The binder covers a patch of helices and loops on its target, an HTH gntR-type domain-containing protein. Small side chains such as threonine, proline and alanine lie there beside an exposed stretch of backbone and a few positively charged residues.

Target sequence: MNLDFSSEIPIYIQIAQSIEDGILNGILNEDEVIPSTTEISVKFKINPATVAKGFNLLVDEGIIYKRRGVGMFVSSGSKEKLIQKRKDKFYSNYIVSLIEEAKKLNISTADIIEMIRKGE

Starting minibinder, 79 residues: EYEFIKNFEDYWNDEELDEVIDSEEYGGYVFFLFQANDPDTVYVILYDKEEDEPVAALEVLISDAEEAAEYAYEYVQEQ

Backbone model:
């Protein structure tokens, strides 16, 4: 988990994103228990209220679920749901910024395509 | 001897209190230390792990933090 307290992104959103990344990367699997609010709070020096706020975002989206008296768990199908969510946002999150920066640097569309093919 | 913060829940939800300076687990509790607005003082928060909620809060000089934590612990045990 890599949190940036100087970022304009609120910490509770960064916590939610880190859990999502763990699910996408296969570190957190379906029906696995997620580290507790207290465990994250102590390990990463974050107010447990802030951690809980991040968890609640994921509960509201159905990405994790609460089993009362036991803890929080990764929901069935969460990885696939997160992949589709990230694909739907790919253009707005990455391609738009790439095109805008390329315009500032006078990098043509053809040059961009060539750069992409080199990374293959 | 120490005066507890009333309505501590307001501070707990403040985004400026996201980062913990230090923490220590003891018994069923965690003590959290946060920087207060005064550079010489800190918030000392006693957090109940089972109930997932703060149960006591103090603002004290940094040098008094350990004593304040012990005071808060004893107070909560007597309730």
């Amino acid at each position: 988990m890599n949190l940036d307290f100087s970022s304009e992104i609120p910490i509770y959103i960064q916590i939610a994103q880190s859990i999502e990344d763990g699910i996408l990367n296969g570190i957190l699997n379906e029906d696995e228990v997620i580290p507790s609010t207290t465990e994250i709070s102590v390990k990463f020096k974050i107010n447990p209220a802030t951690v809980a706020k991040g968890f609640n975002l994921l509960v509201d989206e159905g990405i994790i679920y609460k089993r009362r008296g036991v803890g929080m768990f990764v929901s069935s199908g969460s990885k696939e749901k997160l992949i589709q969510k990230r694909k739907d946002k790919f253009y707005s999150n990455y391609i738009v910024s790439l095109i805008e920066e390329a315009k500032k640097l006078n990098i043509s569309t053809a040059d961009i395509i060539e750069m992409i093919r080199k990374g293959e | 001897e120490y005066e507890f913060i009333k309505n501590f829940e307001d501070y707990w939800n403040d985004e400026e209190l996201d980062e913990v300076i230090d923490s220590e687990e003891y018994g069923g509790y965690v003590f959290f230390l946060f920087q207060a607005n005064d550079p010489d003082t800190v918030y000392v928060i006693l957090y109940d792990k089972e109930e997932d909620e703060p149960v006591a809060a103090l603002e004290v000089l940094i040098s008094d933090a350990e004593e304040a934590a012990e005071y808060a612990y004893e107070y909560v045990q007597e309730q």

All structures and binding effects here, however plausible, are computed rather than measured. Every mutation is in the binder, and each variant is built on and compared with the best design so far, called the working design.

Problem: Were the binder to carry Ile5→Val + Trp12→Leu + Ile21→Leu + Tyr47→Trp, how would it fare against the target?

Solution: Likely better, and this becomes the working design. On the binder's third strand, Tyr47 rests against target Pro48, whereas the broader tryptophan also reaches target Thr37, Thr38 and Ala49. That coverage may outweigh the losses: Leu12, in the first helix, only grazes a surface that Trp12 covered, and binder Asp18 lets go of target Ile11 and Thr50. Val5 and Leu21 make no lasting contact. No single mutation can take the credit.

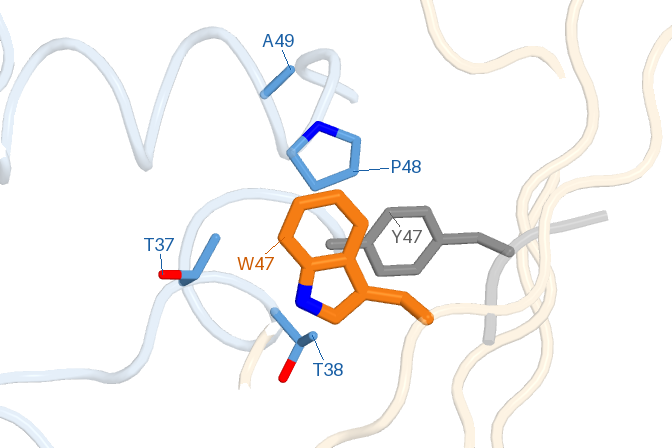
Tyr47→Trp beside target Thr37, Thr38, Pro48 and Ala49, with the old side chain gray, the new one orange and target residues blue. Throughout, dashed lines are the polar contacts of just the one model drawn; a bond that most other predictions lack is treated as absent in the text.

Problem: What's the binding verdict on Leu12→Glu + Ser23→Asn + Glu50→Lys + Asp52→Leu?

Solution: Unfavorable: much weaker predicted binding. No reliable bound structure emerges, so the cause is uncertain. Leucine cannot reproduce the side-chain hydrogen bond from Asp52, on the binder's fourth strand, to target Thr37, and binder Lys50 may bring positive charge near target Arg68.

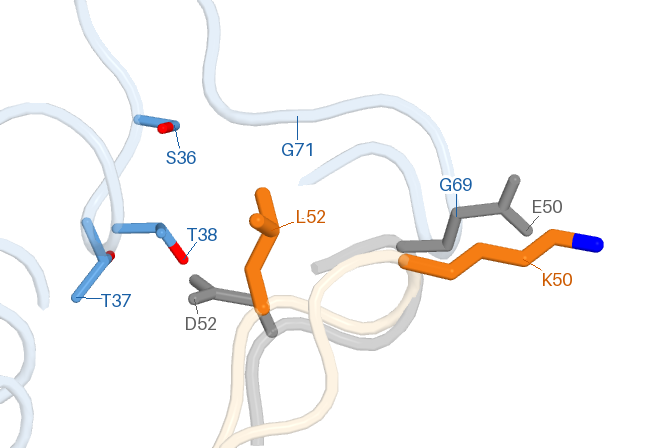
Asp52→Leu and Glu50→Lys with target Ser36, Thr37, Thr38, Gly69 and Gly71.

Problem: For Glu19→Gln + Val20→Thr + Leu58→Val, which way does binding move, if at all?

Solution: Upward: predicted binding improves, and all three mutations are kept. In the binder loop after the first helix, Glu19 only brushes target Lys45, while neutral Gln19 settles against target Phe5. Thr20 keeps the backbone hydrogen bond to target Lys45 but gives up packing with target Ile46, and binder Asp18 regains its bond to target Thr50. Val58 is off the interface, so a better seated loop is a plausible explanation.

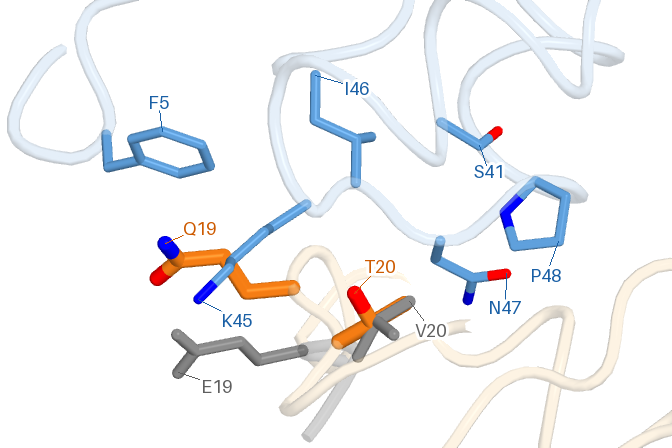
Val20→Thr and Glu19→Gln with target Phe5, Lys45, Ile46 and Asn47.

Problem: Would swapping the working design for Thr20→Val + Trp47→Tyr + Ile62→Lys improve binding?

Solution: No, a large setback is predicted. Tyr47 fails to reach target Ala49, and the salt bridge from binder Glu51 to target Arg68 disappears. Val20 retains the contacts with target Lys45, and Lys62 makes none, which casts suspicion on the smaller ring.

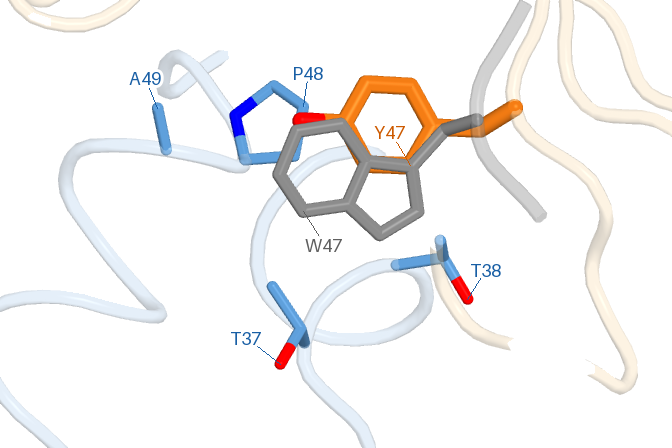
Trp47→Tyr with target Thr37, Thr38, Pro48 and Ala49.

Problem: How would a binder carrying Leu17→Tyr + Thr41→Tyr compare with the working design?

Solution: Likely worse. Binder loop position 17 bonds to target Asn47 through its backbone with either side chain, and position 41, on the third strand, stays off the target. The contacts do not explain the decline.

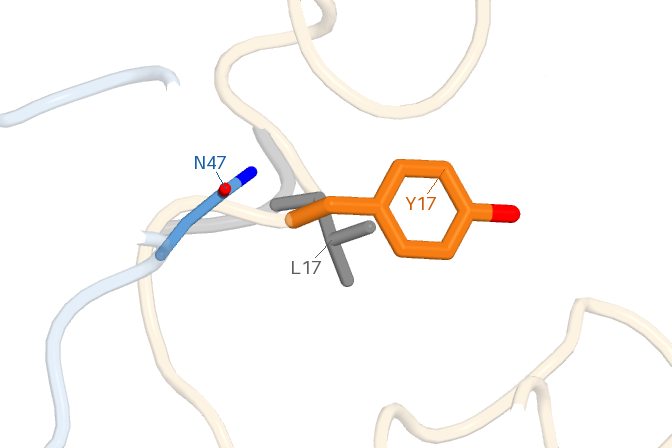
Leu17→Tyr beside target Asn47.

Problem: What's the verdict on Leu17→Tyr + Ala72→Leu?

Solution: Indifferent: no real change in predicted binding, so the working design stands. Tyr17 again preserves the backbone bond to target Asn47, and Leu72, in the second helix, lies outside the interface. Binder Trp47 slips off target Thr38 at no evident cost.

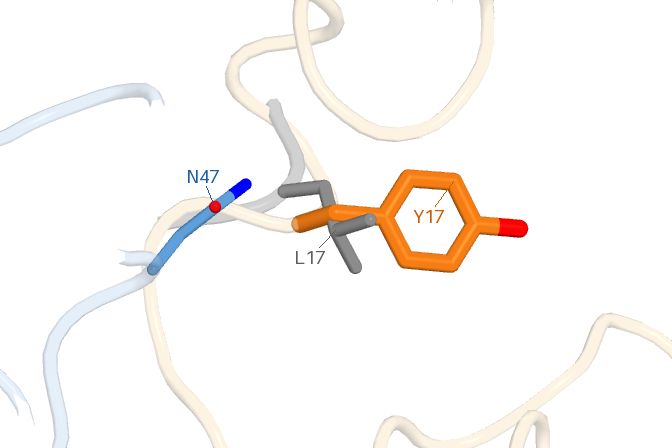
Leu17→Tyr with target Asn47.

Problem: In which direction, if any, does Asn13→Ser + Phe34→Tyr shift binding?

Solution: Downward: predicted binding deteriorates sharply, and the binder cannot be placed with confidence. In the working design, Asn13 merely skims target Ala49, while Phe34, on the second strand, presses against target Asn47. There may be no room for tyrosine's added hydroxyl, though serine could also unsettle the first helix.

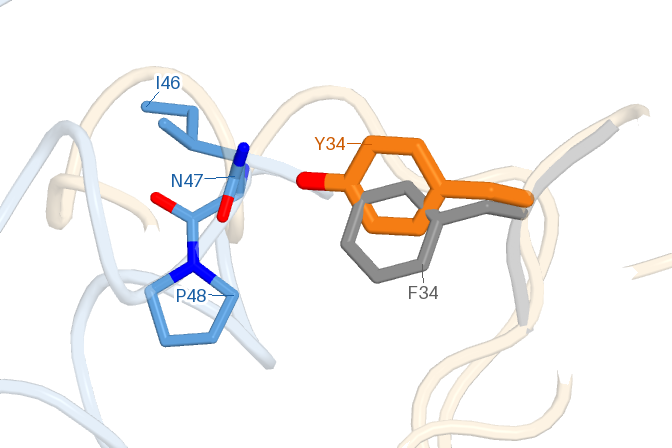
Phe34→Tyr, laid onto the earlier design's pose, with target Ile46, Asn47 and Pro48.

Problem: Would Glu15→Met + Gln19→Glu + Glu51→Met improve on the working design?

Solution: No, it is a predicted setback. Two binder loop glutamates lose their salt bridges, Glu15 with target Lys53 and Glu51 with target Arg68. Met51 still lies against that arginine but cannot complement its charge. Glu19 stays on target Phe5, while binder Leu12 loses its backbone bond to target Asn47. New packing elsewhere apparently fails to repay these polar losses.

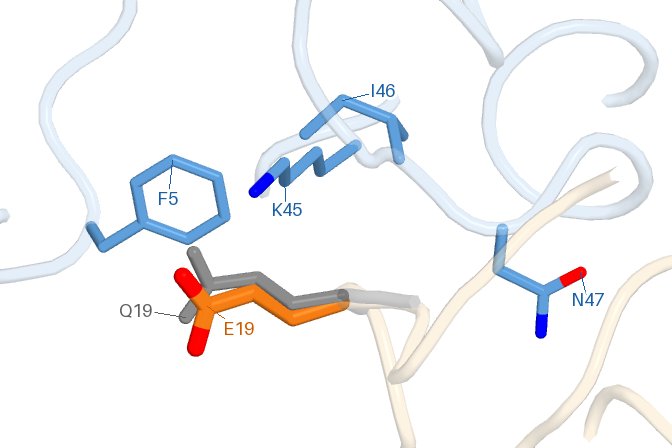
Gln19→Glu with target Phe5, Lys45, Ile46 and Asn47.

Problem: Were the binder to carry Gln19→Arg + Phe32→Leu, how would it fare?

Solution: Likely far worse. On the binder's second strand, Phe32 spans target Ser41, Val42 and Pro48, but leucine reaches only the proline. Binder Val30 and Lys49 pick up contacts, seemingly a poor substitute for the broad ring. Arg19 still meets target Phe5, although its charge may be unwelcome near target Lys45.

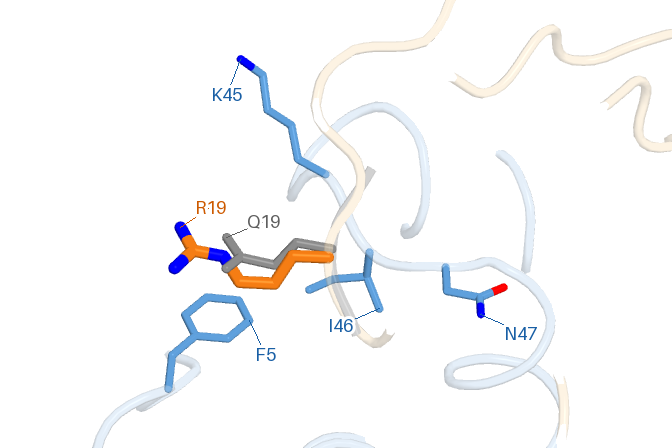
Gln19→Arg with target Phe5, Lys45, Ile46 and Asn47.

Problem: What's the binding verdict on Glu24→Ile + Ile62→Lys + Ala72→Leu?

Solution: Favorable: stronger predicted binding, and the mutations carry forward. Position 24 is on the binder's first strand, the others are in its second helix, and none engages the target before or after. Binder Phe32 and Lys49 gain packing against target Thr38, so the benefit may come indirectly from how the sheet sits.

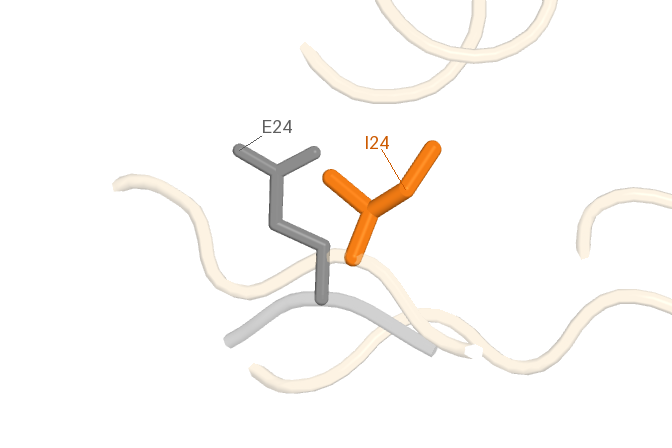
Glu24→Ile, with no target residue close enough to draw.

Problem: For Ser23→Arg + Phe34→Lys + Trp47→Tyr + Lys49→Tyr, what is the direction of any change in binding?

Solution: Steeply downward in the prediction, with no trustworthy bound arrangement. The mutations replace three packing residues at once: Phe34 on target Asn47, Trp47 on target Thr38, Pro48 and Ala49, and Lys49 on target Thr38. Burying a charged lysine in place of a ring could be especially costly, but the effects cannot be separated.

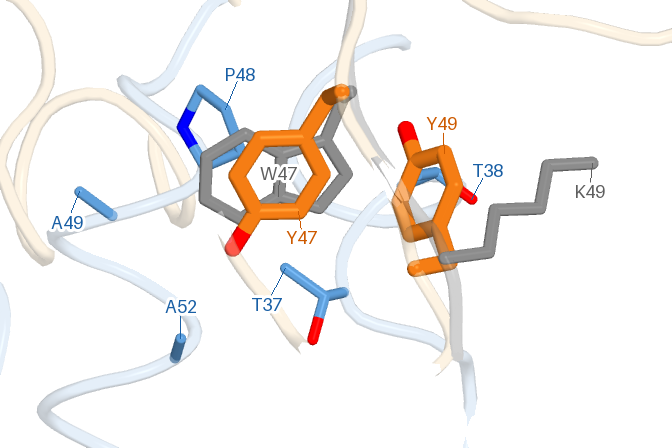
Lys49→Tyr and Trp47→Tyr, laid onto the earlier design's pose, with target Thr37, Thr38, Pro48 and Ala49.

Problem: Would trading the working design for Leu46→Ala + Glu78→Ser improve binding?

Solution: Yes, an improvement is predicted, and both mutations are adopted. They sit on the binder's third strand and second helix, and neither position holds a contact with the target before or after. The interface offers no explanation for the gain.

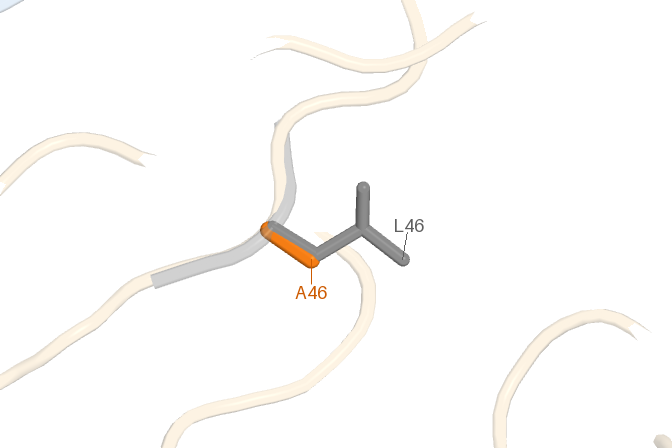
Leu46→Ala, with no target residue near enough to show.

Problem: How would a binder with Val55→Leu + Leu61→Lys fare against the target?

Solution: Likely on par with the working design, which stays. Both positions belong to the fourth strand and remain out of contact, which may be why extra bulk and a new charge are tolerated.

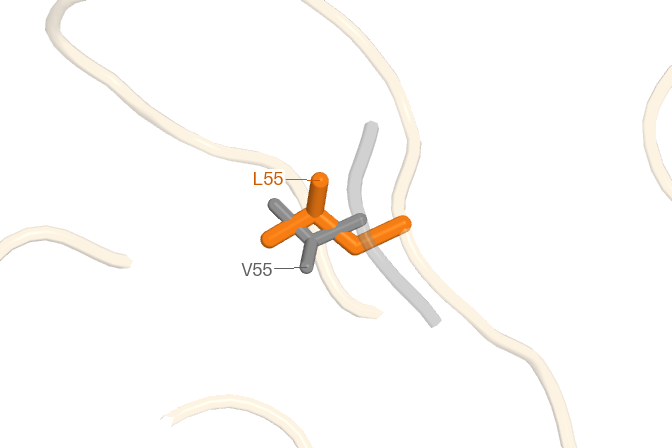
Val55→Leu, with no target residue within drawing range.

Problem: What's the verdict on Glu15→Gln + Trp47→Leu?

Solution: Unfavorable: much weaker binding is expected. Leu47 touches target Thr37 instead of covering target Thr38 and Pro48, and Gln15 loses a faint contact with target Lys53. The binder shifts, breaking the backbone bonds from its Leu12 and Leu17 to target Asn47. This suggests that the tryptophan helps position the whole interface.

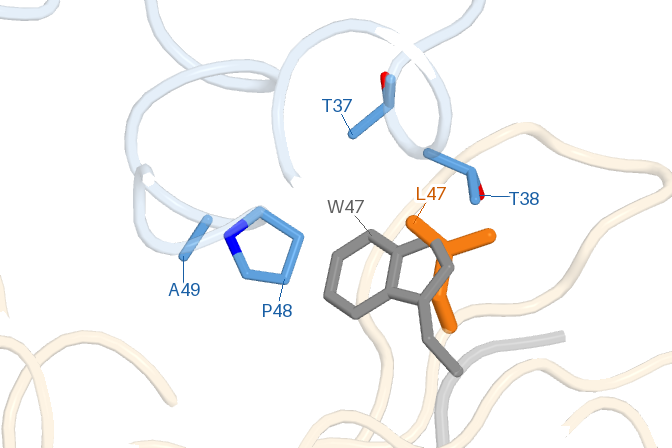
Trp47→Leu with target Thr37, Thr38, Pro48 and Ala49.

Problem: Which way, if any, does Asn7→Asp + Asp10→Ile + Val60→Ala move binding?

Solution: No directional change is predicted, and the variant is set aside. These positions, in an early loop, the first helix and the fourth strand, never settle on the target. Binder Leu17 loses its backbone bond to target Thr50, which appears dispensable.

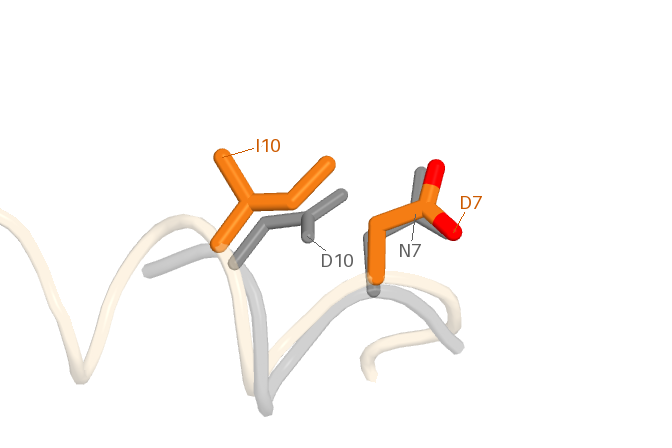
Asn7→Asp and Asp10→Ile, with no target residue close enough to draw.

Problem: Would switching to Gln19→Leu + Trp47→Ile + Asp52→Ser strengthen binding?

Solution: No, the modelled result is a large setback. Leu19 still meets target Phe5, but Ile47 holds only target Pro48, and Ser52 loses both the hydrogen bond and the packing with target Thr37. Binder Lys49 also leaves target Thr38. The smaller side chains probably cannot reach across this pair of threonines.

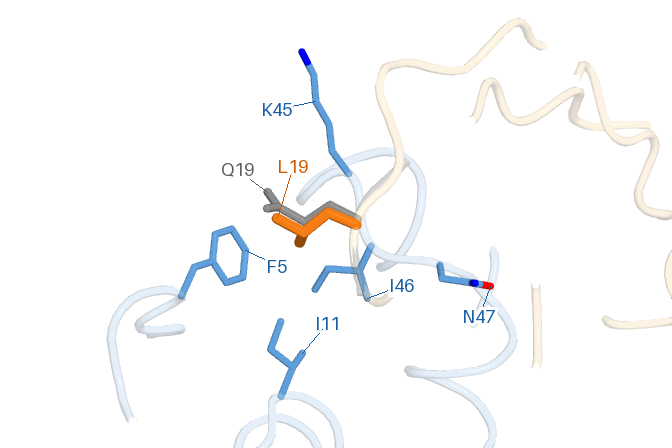
Gln19→Leu with target Phe5, Ile11, Lys45, Ile46 and Asn47.

Problem: Were the binder to carry Leu12→Asn + Asp18→Asn + Phe34→His + Lys49→Ile, how would it compare?

Solution: Likely far worse, although Asn12 and His34 both hydrogen-bond to target Asn47 and Asn18 keeps the aspartate's contacts. Ile49 scarcely reaches target Thr38, where lysine packed. The contacts do not readily explain so large a drop. Polar groups must shed water to bind, and the new bonds may not repay that cost.

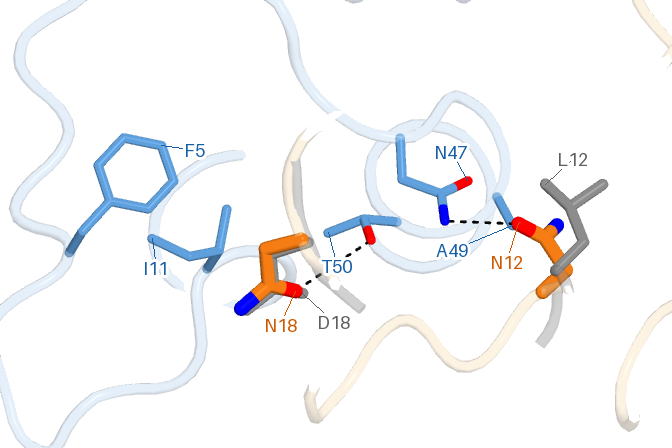
Asp18→Asn and Leu12→Asn with target Ile11, Asn47, Ala49 and Thr50.

Problem: What's the binding verdict on Glu9→Gln + Pro54→Gly?

Solution: Indifferent: no real change is computed, and neither mutation is kept. The sites, in the first helix and fourth strand, stay clear of the target. Contacts from binder Leu17 to target Thr50 and from binder Trp47 to target Thr38 lapse without apparent penalty.

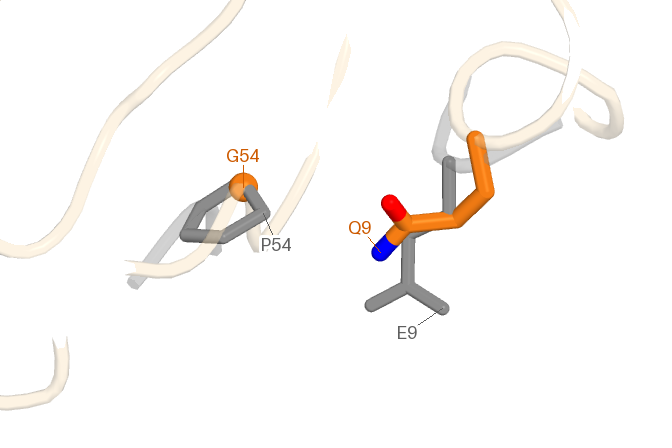
Glu9→Gln and Pro54→Gly, with no target residue near enough to show.

Problem: For Leu17→Tyr + Thr41→Tyr + Leu61→Lys, does binding rise, fall or hold?

Solution: It is predicted to hold, leaving the working design in place. Tyr17 keeps the backbone bond to target Asn47 but drops the one to target Thr50, while Tyr41 and Lys61 make no contact. Binder Trp47 leaves target Thr38, perhaps offset by new packing of binder Asp18 and Thr20 against target Thr50 and Ile46, respectively.

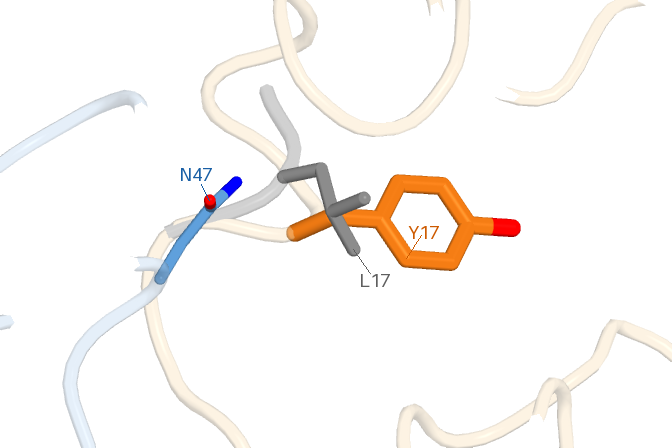
Leu17→Tyr next to target Asn47.

The best design overall is the working design completed by Leu46→Ala + Glu78→Ser, and it is predicted to bind far better than the start. It also carries Ile5→Val + Trp12→Leu + Glu19→Gln + Val20→Thr + Ile21→Leu + Glu24→Ile + Tyr47→Trp + Leu58→Val + Ile62→Lys + Ala72→Leu, and its interface is modelled with confidence.

Final sequence: EYEFVKNFEDYLNDEELDQTLDSIEYGGYVFFLFQANDPDTVYVIAWDKEEDEPVAAVEVLKSDAEEAAEYLYEYVQSQ

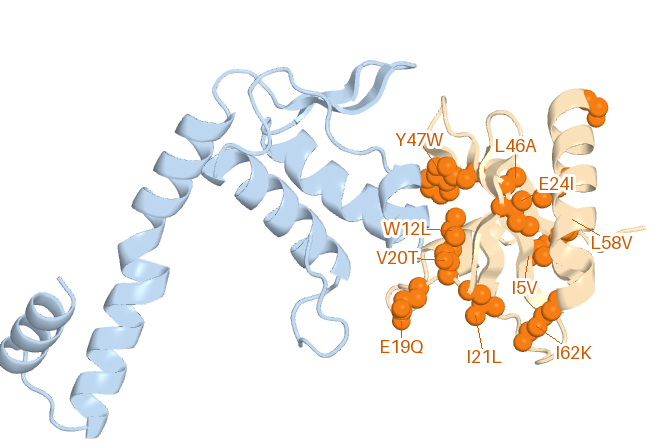
The whole final complex, target pale blue and binder pale orange, with side chains that differ from the start as orange spheres.

Against this target, the predictions favor a sheet that lays broad aromatic rings over small side chains. Binder Trp47 covers target Thr38 and Pro48, binder Phe32 spans those two plus target Ser41 and Val42, and binder Phe34 meets target Asn47. Every variant that replaces one of these rings is predicted to bind far more weakly, though each also carries other mutations.

Beside the sheet, the predictions favor a loop that pairs backbone to backbone, binder Asp18 with target Asn47 and binder Thr20 with target Lys45. Neutral Gln19 in that loop rests on target Phe5, while binder Leu12 and Leu17 add backbone bonds to target Asn47. At the other edge, acidic side chains seem well suited, with binder Glu51 pairing with target Arg68 and binder Asp52 bonding to target Thr37.

The changes to avoid, by these predictions, are shrinking the rings, making binder positions 12 and 34 more polar, and removing those acidic partners or the packing of binder Lys49 on target Thr38. Positions away from the interface are generally more forgiving, and changes there sometimes improve predicted binding for reasons the contacts do not reveal.